# Fitting a minibinder to a Strongyloides cystatin-domain protein

How could a small helical protein grip a sheet that mixed charged and oily side chains? That was the problem posed by this cystatin domain-containing protein from Strongyloides, whose strands carried arginines and glutamates beside hydrophobic residues. Covering such a surface costs polar groups their water, so they need new partners.

Target sequence: MAKKLSFSLEFKMKYLIISITFAIIAFMTIKGQKQNGQRRPITRKWKHWNGRSPFLAEVIAQNATTLFYKRNGGYYQLVNIYSKLTRTVHGTKRYRVEFNAAKCIVKKQSKGVKRNPIKVIGCVRKNTPFQAILRNNTPIGKLTLFVTNLETGKSCEKIYD

Starting binder, 84 residues: MRRPSSATRRYWRFIRRIRKTGDGEDVFDAAQARFRYLLERAIESGDPAALRDLRRAMRQAERDAGDRLGLAELLRALDARLAR

Backbone model:
């Protein structure tokens, strides 16, 4: 039983690592021609953020689960937030929220009830970790929400005009 | 020349999305968080082979992307676990 689970995890990690590695390499190749003059290394140190200003961390997490449902399926409800960090890179501020969510079974409303929301039948007790990064694109003010299911590696994003 | 596989097409869609956002730092953050999750799962499995395979994958990712991926702390934690 442990070998089967380890093999399955091993197989999924291989495909995910290859996909992410190629994306990183291609991104660096494209940006490298424009960044030859970069002398100072970009700091990657995240700082603690209170989760209240200018955005609520819970709202970011709730929007992340909503976006993920629309793009990938799987209805999740926020359970708890375990990390709230902020960082500015090249004038673009990022708010990173990492949180646990529970997958829920939902039922579509009948044909005659068009305004009712999706009905939640029940939720599993297992936590699924997510990462959400809200990027504020100064000076144009556009927001980008990038969401990753850390259990599956599936991700999605949306740019808010 | 061969036609691109489905994995190759997914890769180019991902690259197009990154170009549209103009920043790959979110991808690096997601990769770090995913590797952290996978390390937690490998530790919970109790299988040293899972830890060794994860270490190999993380080292390959660092060779491909450089230290900007930021896996050094996770690799130290993984190596410390394997020494137990």
């Amino acid at each position: 039983m442990a070998k089967k689970l380890s093999f399955s995890l091993e197989f999924k990690m291989k495909y995910l690592i290859i996909s992410i590695t190629f994306a990183i390499i291609a991104f660096m190749t494209i940006k490298g021609q424009k960044q030859n003059g970069q002398r100072r290394p970009i700091t990657r140190k995240w700082k603690h953020w209170n989760g209240r200003s200018p955005f609520l961390a819970e709202v970011i997490a709730q929007n992340a689960t909503t976006l993920f449902y629309k793009r990938n399926g799987g209805y999740y409800q926020l359970v708890n937030i375990y990390s709230k960090l902020t960082r500015t890179v090249h004038g673009t501020k990022r708010y990173r929220v990492e949180f646990n969510a529970a997958k829920c079974i939902v039922k579509k409303q009948s044909k005659g009830v068009k305004r009712n929301p999706i009905k939640v039948i029940g939720c599993v007790r297992k936590n699924t970790p997510f990462q959400a990064i809200l990027r504020n694109n100064t000076p144009i003010g556009k927001l980008t929400l990038f969401v990753t299911n850390l259990e599956t590696g599936k991700s999605c994003e949306k740019i808010y005009d | 020349m061969r036609r691109p596989s489905s994995a190759t097409r997914r890769y180019w869609r991902f690259i197009r999305r990154i170009r549209k956002t103009g920043d790959g730092e979110d991808v690096f953050d997601a990769a770090q968080a995913r590797f952290r999750y996978l390390l937690e799962r490998a530790i919970e499995s109790g299988d040293p082979a899972a830890l060794r395979d994860l270490r190999r994958a993380m080292r390959q990712a660092e060779r491909d992307a450089g230290d900007r991926l930021g896996l050094a702390e996770l690799l130290r934690a993984l190596d410390a676990r394997l020494a137990r």

Every structure and binding outcome here was computed, not measured.

At the start, the binder's second helix lay against the sheet, while other binder residues touched a hydrophobic stretch near the target's N-terminus. A script mutated the binder, and each variant was compared with the parent sequence, the best design up to that point.

## Variant 1

The binder carrying Tyr37Phe/Asp67Ser was predicted to underperform the parent sequence. Phe37 kept the tyrosine's packing against target Pro129, Leu150 and Glu151, and loop position 67 had no steady contact either way. The pose shifted, but these contacts did not explain the loss.

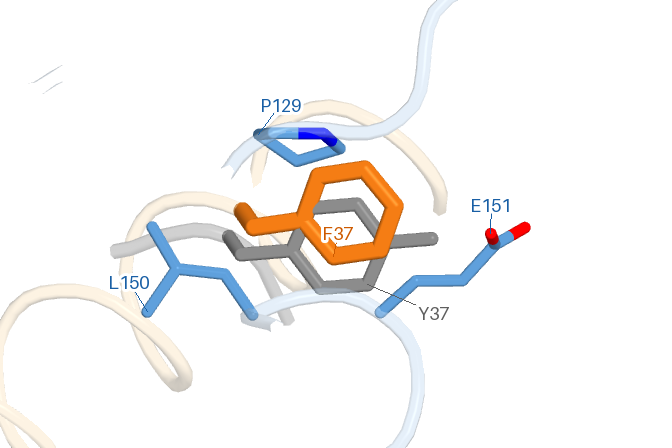
Tyr37Phe beside target Pro129, Leu150 and Glu151, with the old side chain gray, the new one orange and target residues blue. The close-ups each come from a single predicted structure, whose polar contacts are dashed; a bond that most other predictions lack is treated as absent in the text.

## Variant 2

Versus the parent sequence, Arg17Lys/Asp29Glu/Ala33Ile was probably a far weaker binder. No reliable pose emerged. Arg17 had touched target Glu157, Asp29 had bridged target Arg87 and Arg96 and hydrogen-bonded to Trp46, and Ala33 had rested on target Leu150. Larger side chains at 29 and 33 may have crowded the helix.

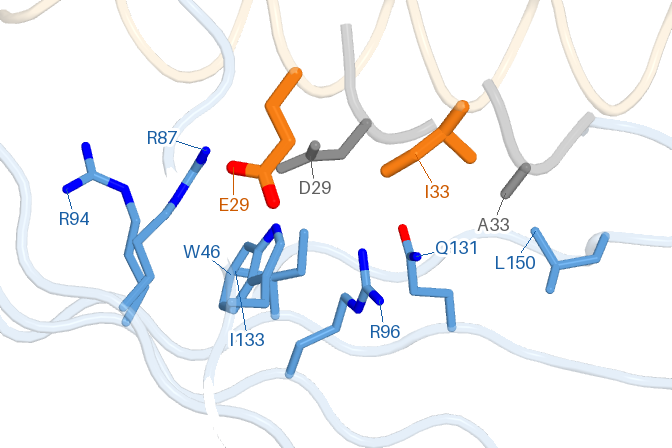
Asp29Glu and Ala33Ile with target Trp46, Arg87, Arg96 and Leu150.

## Variant 3

Predicted binding after Arg19Met/Arg34Tyr was weaker. Met19 gained packing on target Ile24, but Tyr34 only grazed target Leu150 and Glu151, whose backbone Arg34 had hydrogen-bonded. Arginine's flexible reach and hydrogen-bond donors plausibly suited that loop better than a rigid ring.

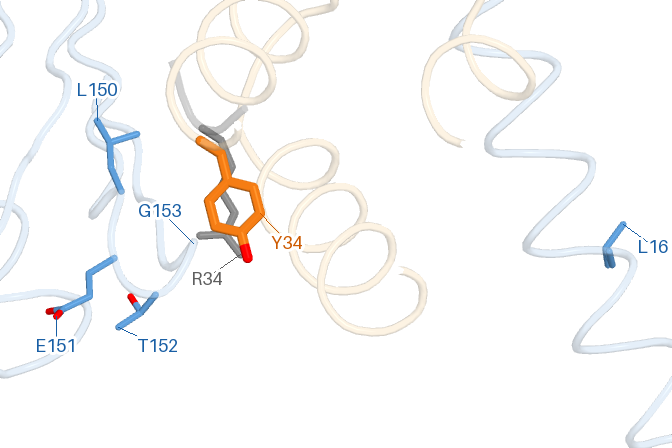
Arg34Tyr beside target Leu150, Glu151 and Gly153.

## Variant 4

Relative to the parent sequence, Pro4Ala/Ile15Met/Thr21Ile/Pro48Leu made the modelled interaction stronger. Thr21 had only brushed target Arg135 and Glu157, whereas Ile21 packed against Glu157. Position 15 lost its contact with target Ala26, and positions 4 and 48 had none. Added packing or removing a helical proline might have helped, though neither was tested alone. All four mutations were carried forward.

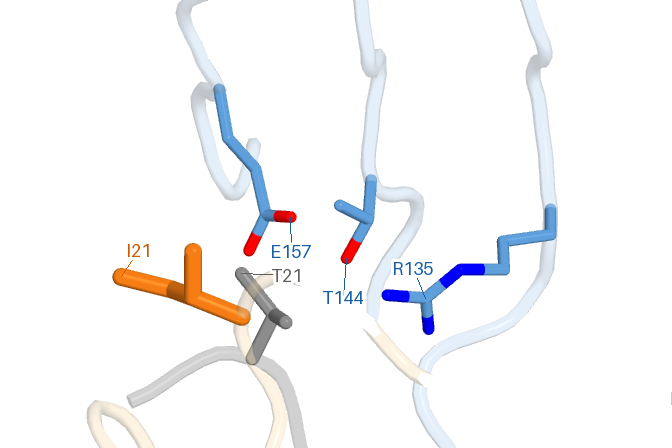
Thr21Ile near target Arg135, Thr144 and Glu157.

## Variant 5

With Arg17Glu/Arg19Ala/Leu78Val applied, predicted binding went down sharply. The arginines lost faint contacts with target Ile159 and Lys31, respectively, and position 78 stayed off the interface. As the pose shifted, binder Asp29 lost its backbone hydrogen bond to target Gln131, so the damage may have been indirect.

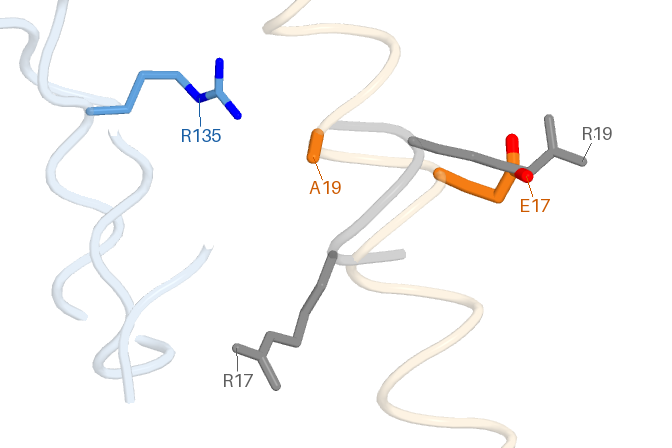
Arg17Glu and Arg19Ala with target Arg135, the old binder laid onto the new pose.

## Variant 6

The binder carrying Ala31Val/Phe35Val/Leu69Phe was predicted to fall far short of the parent sequence. All three positions gained contacts: Val31 and Phe69 with target Ala23, and Val35 with target Ile20. Extra hydrophobic contact was evidently not enough; perhaps the valines, which are poor helix formers, unsettled the second helix.

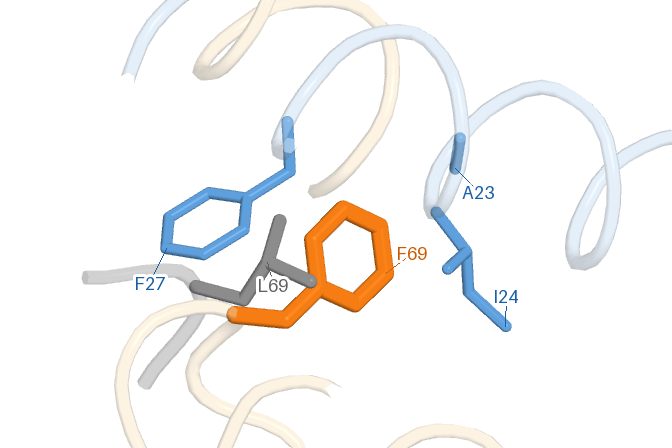
Leu69Phe beside target Ala23, Ile24 and Phe27.

## Variant 7

Against the parent sequence, Ser6Arg/Arg59Lys was probably the weaker binder. Neither position held a steady target contact before or after. The pose moved, but the contacts offered no clear cause.

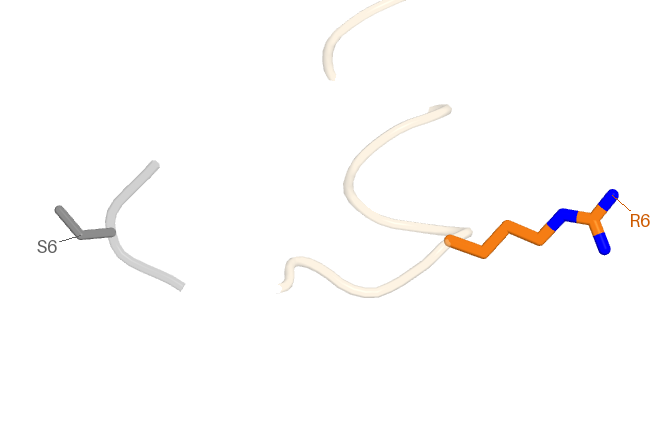
Ser6Arg, with the old binder laid onto the new pose and no target residue close enough to draw.

## Variant 8

Modelled binding after Glu25Phe/Asp29Thr/Ala50Leu/Ala65Gly was much weaker. Phe25 packed on target Val89 and Arg94 but gave up the salt bridge to Arg87. Thr29 still touched target Trp46 and Ile133 and hydrogen-bonded to Arg96, yet lost the aspartate's salt bridges. Leu50 grazed target Lys14, and Gly65 made no steady contact. Removing acids from this arginine-rich patch was the likeliest cost.

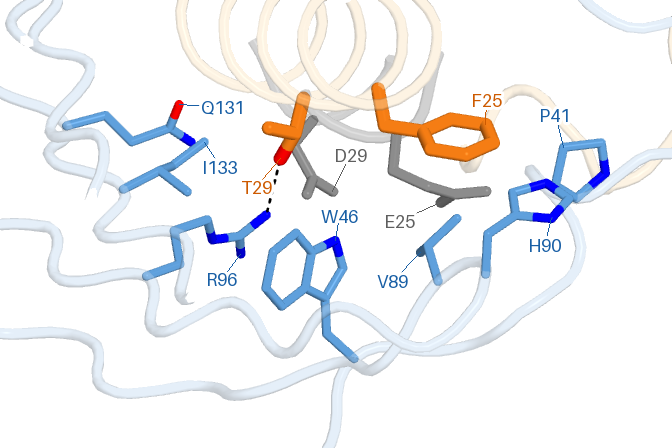
Glu25Phe and Asp29Thr with target Trp46, Val89, Arg96 and Ile133.

## Variant 9

Arg17Glu/Phe28Tyr/Tyr37His/Ala50Val made the predicted interaction far weaker than the parent's. His37 kept target Pro129 but lost Glu151, perhaps because its ring was smaller. Tyr28 still packed on target Met28, Glu17 lost a light touch on target Ile159, and position 50 stayed clear. A new salt bridge from binder Arg41 to target Glu151 did not compensate.

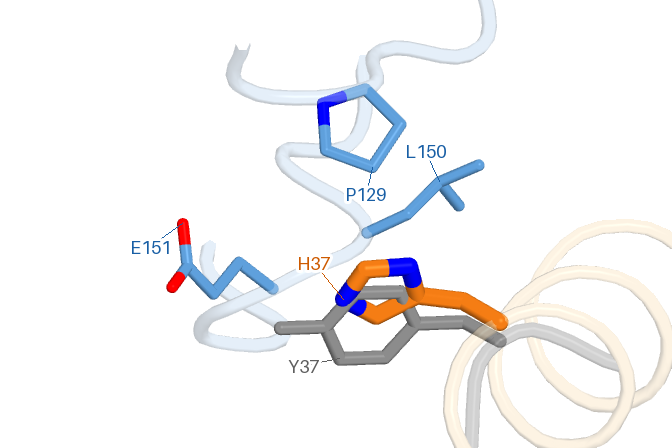
Tyr37His beside target Pro129, Leu150 and Glu151.

## Variant 10

When Lys20His/Asp26Leu/Ala33Ile was applied, expected binding dropped steeply. The complex had no dependable pose. Lys20 had barely reached the target, but Asp26 had paired with target Arg94 and Arg135, which leucine could not do. Ala33Ile, replacing a small residue against target Leu150, was again a suspect.

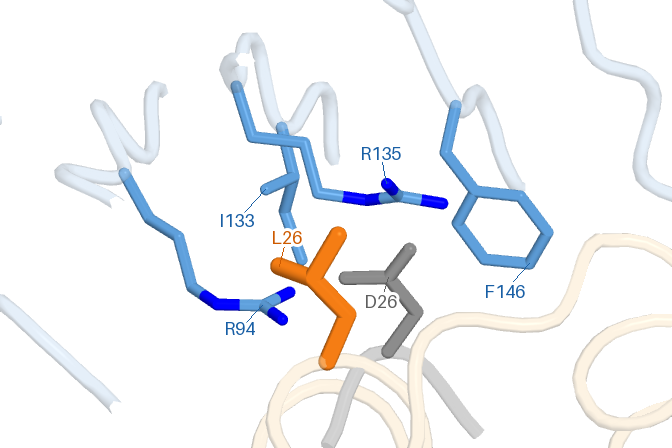
Asp26Leu laid onto the earlier design's pose, with target Arg94, Ile133, Arg135 and Phe146.

## Variant 11

The binder carrying Glu44Asp/Ala49Met was predicted to bind less well than the parent sequence. Both helical positions lacked steady target contacts throughout, leaving the loss and the shifted pose unexplained.

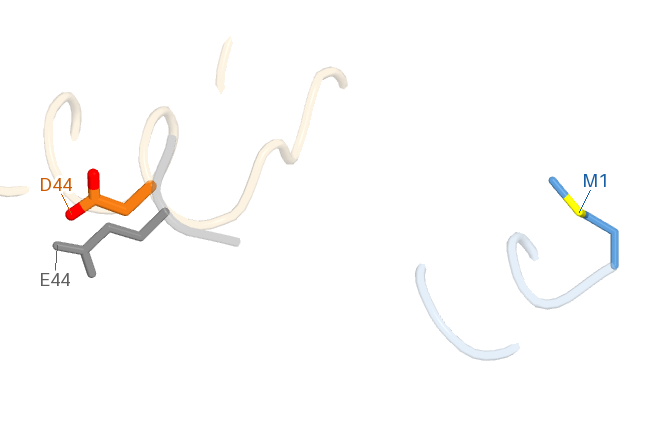
Glu44Asp with target Met1.

## Variant 12

Versus the parent sequence, Arg19Gln/Glu25Asp/Asp29Glu/Ala49Ile was probably the weaker binder. The shorter Asp25 lost the salt bridge to target Arg87. The longer Glu29 kept its bridges but lost the backbone hydrogen bond to target Gln131. Gln19 left target Lys31, and Ile49 brushed target Glu10. Both acids kept their charge, suggesting that length mattered too.

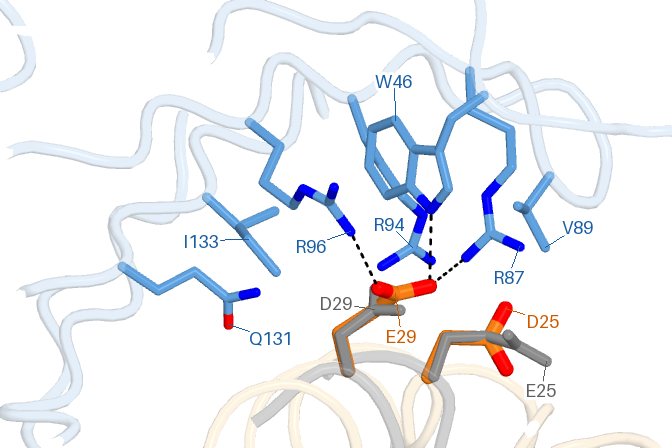
Glu25Asp and Asp29Glu with target Trp46, Arg87, Arg96 and Gln131.

## Variant 13

Predicted binding after Ala50Val/Ala65Glu/Arg84Gln was stronger. The binder took a different pose, yet none of these positions had a steady target contact before or after, so direct interactions could not explain the gain. This became the parent sequence.

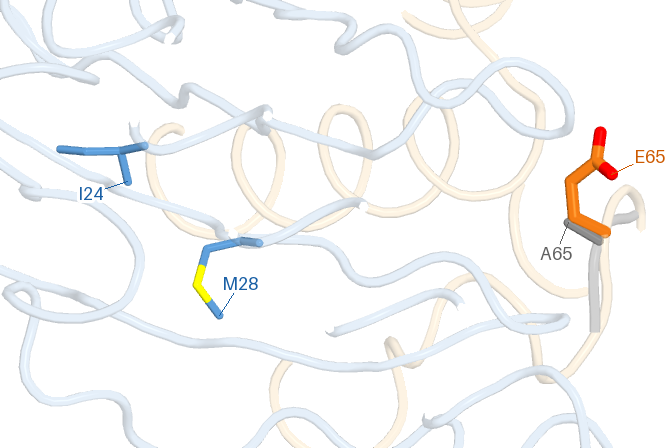
Ala65Glu near target Ile24 and Met28.

## Variant 14

Relative to the parent sequence, Ile18Val/Asp26Glu/Arg36Ala/Tyr37Lys made the computed interaction much weaker. No trustworthy pose remained. Ile18 had packed on target Phe146 and Ser155, Asp26 had bridged target Arg94 and Arg135, Arg36 had paired with target Glu98, and Tyr37 had covered target Pro129 and Leu150. With so much disturbed, no single mutation could be blamed.

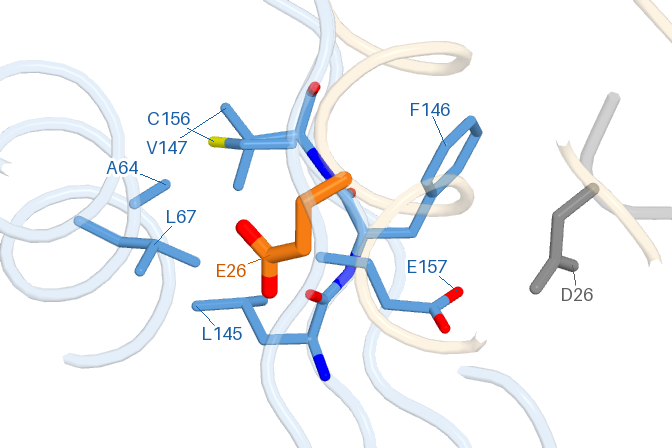
Asp26Glu laid onto the earlier design's pose, with target residues including Leu145, Phe146 and Glu157.

## Variant 15

With Ser6Arg/Trp12Arg applied, predicted binding went up. Neither position touched the target steadily before or after, so the cause was unclear. Ser6Arg had accompanied a loss in variant 7, suggesting that its companion mutation or the background mattered. Both arginines were kept.

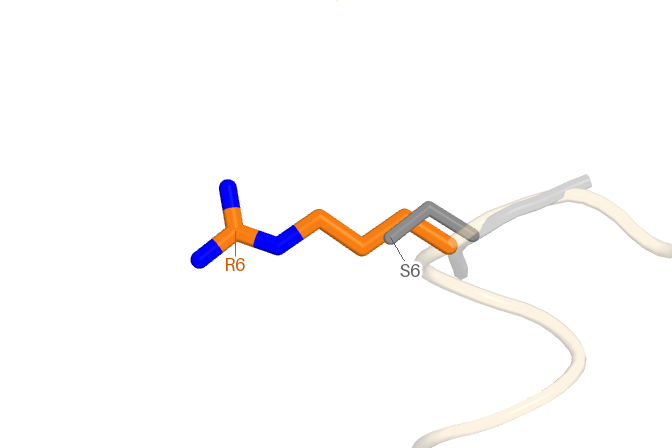
Ser6Arg, with no target residue close enough to draw.

## Variant 16

The binder carrying Arg17Ser/Tyr37Phe/Leu48Arg/Glu65Ala was predicted to underperform the parent sequence by a wide margin. Phe37 kept target Pro129 and Glu151 but lost Leu150. Ala65 grazed target Ile25, while positions 17 and 48 stayed out of contact. Binder Phe14, Asp23 and Ala30 also lost packing on the sheet, suggesting a looser overall fit.

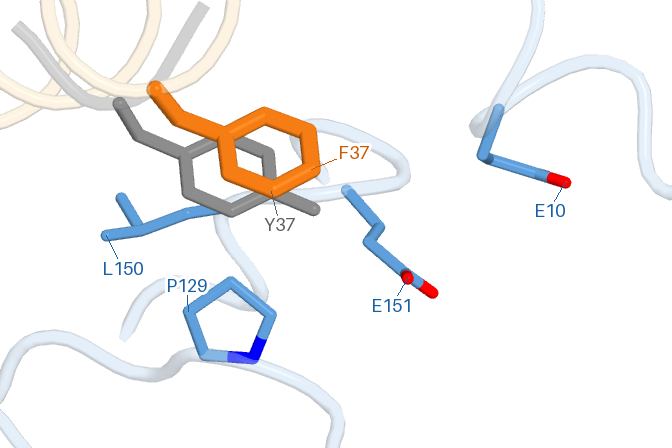
Tyr37Phe with target Pro129, Leu150 and Glu151, the old binder laid onto the new pose.

## The resulting design

Variant 15 was the overall best, combining the mutations of variants 4, 13 and 15. It had a confidently modelled interface and was predicted to bind far better than the starting design.

Final sequence: MRRASRATRRYRRFMRRIRKIGDGEDVFDAAQARFRYLLERAIESGDLAVLRDLRRAMRQAERDEGDRLGLAELLRALDARLAQ

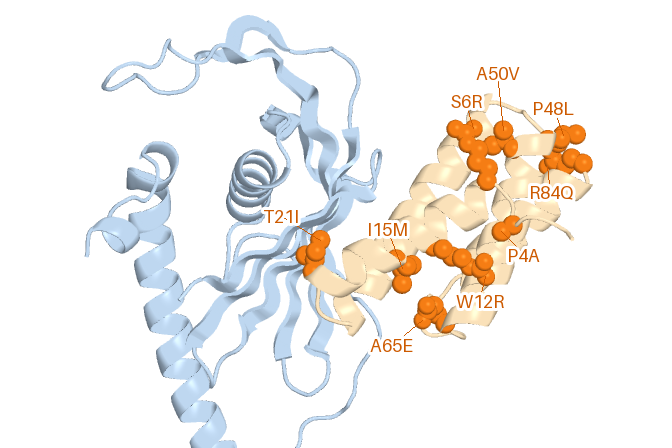
The final complex, with the target pale blue, the binder pale orange and side chains that differ from the start as orange spheres.

## What the target wanted

The predictions favored an acidic binder surface facing the target's arginines. Asp23 and Asp26 paired with target Arg94 and Arg135, Glu25 with target Arg44 and Arg87, and Asp29 with target Arg87 and Arg96, while also hydrogen-bonding to Trp46.

Beside those acids, they favored small residues close to the sheet: Ala30 on target Phe146 and Thr148, and Ala33 on target Leu150. Binder Arg34 hydrogen-bonded to the backbone of target Leu150 and Glu151, and Arg36 paired with target Glu98. Larger side chains supplied packing, with Phe14 on target Thr148 and Gly153, Ile21 on target Phe146 and Ser155 through Glu157, and Tyr37 on target Pro129, Leu150 and Glu151.

Because mutations always came in groups, the warnings were inferences. The predictions disfavored neutralizing or resizing the acids at 25, 26 and 29, enlarging Ala33, replacing Arg34 or Tyr37, and altering the second helix in ways that merely added contact with the target's hydrophobic N-terminal stretch.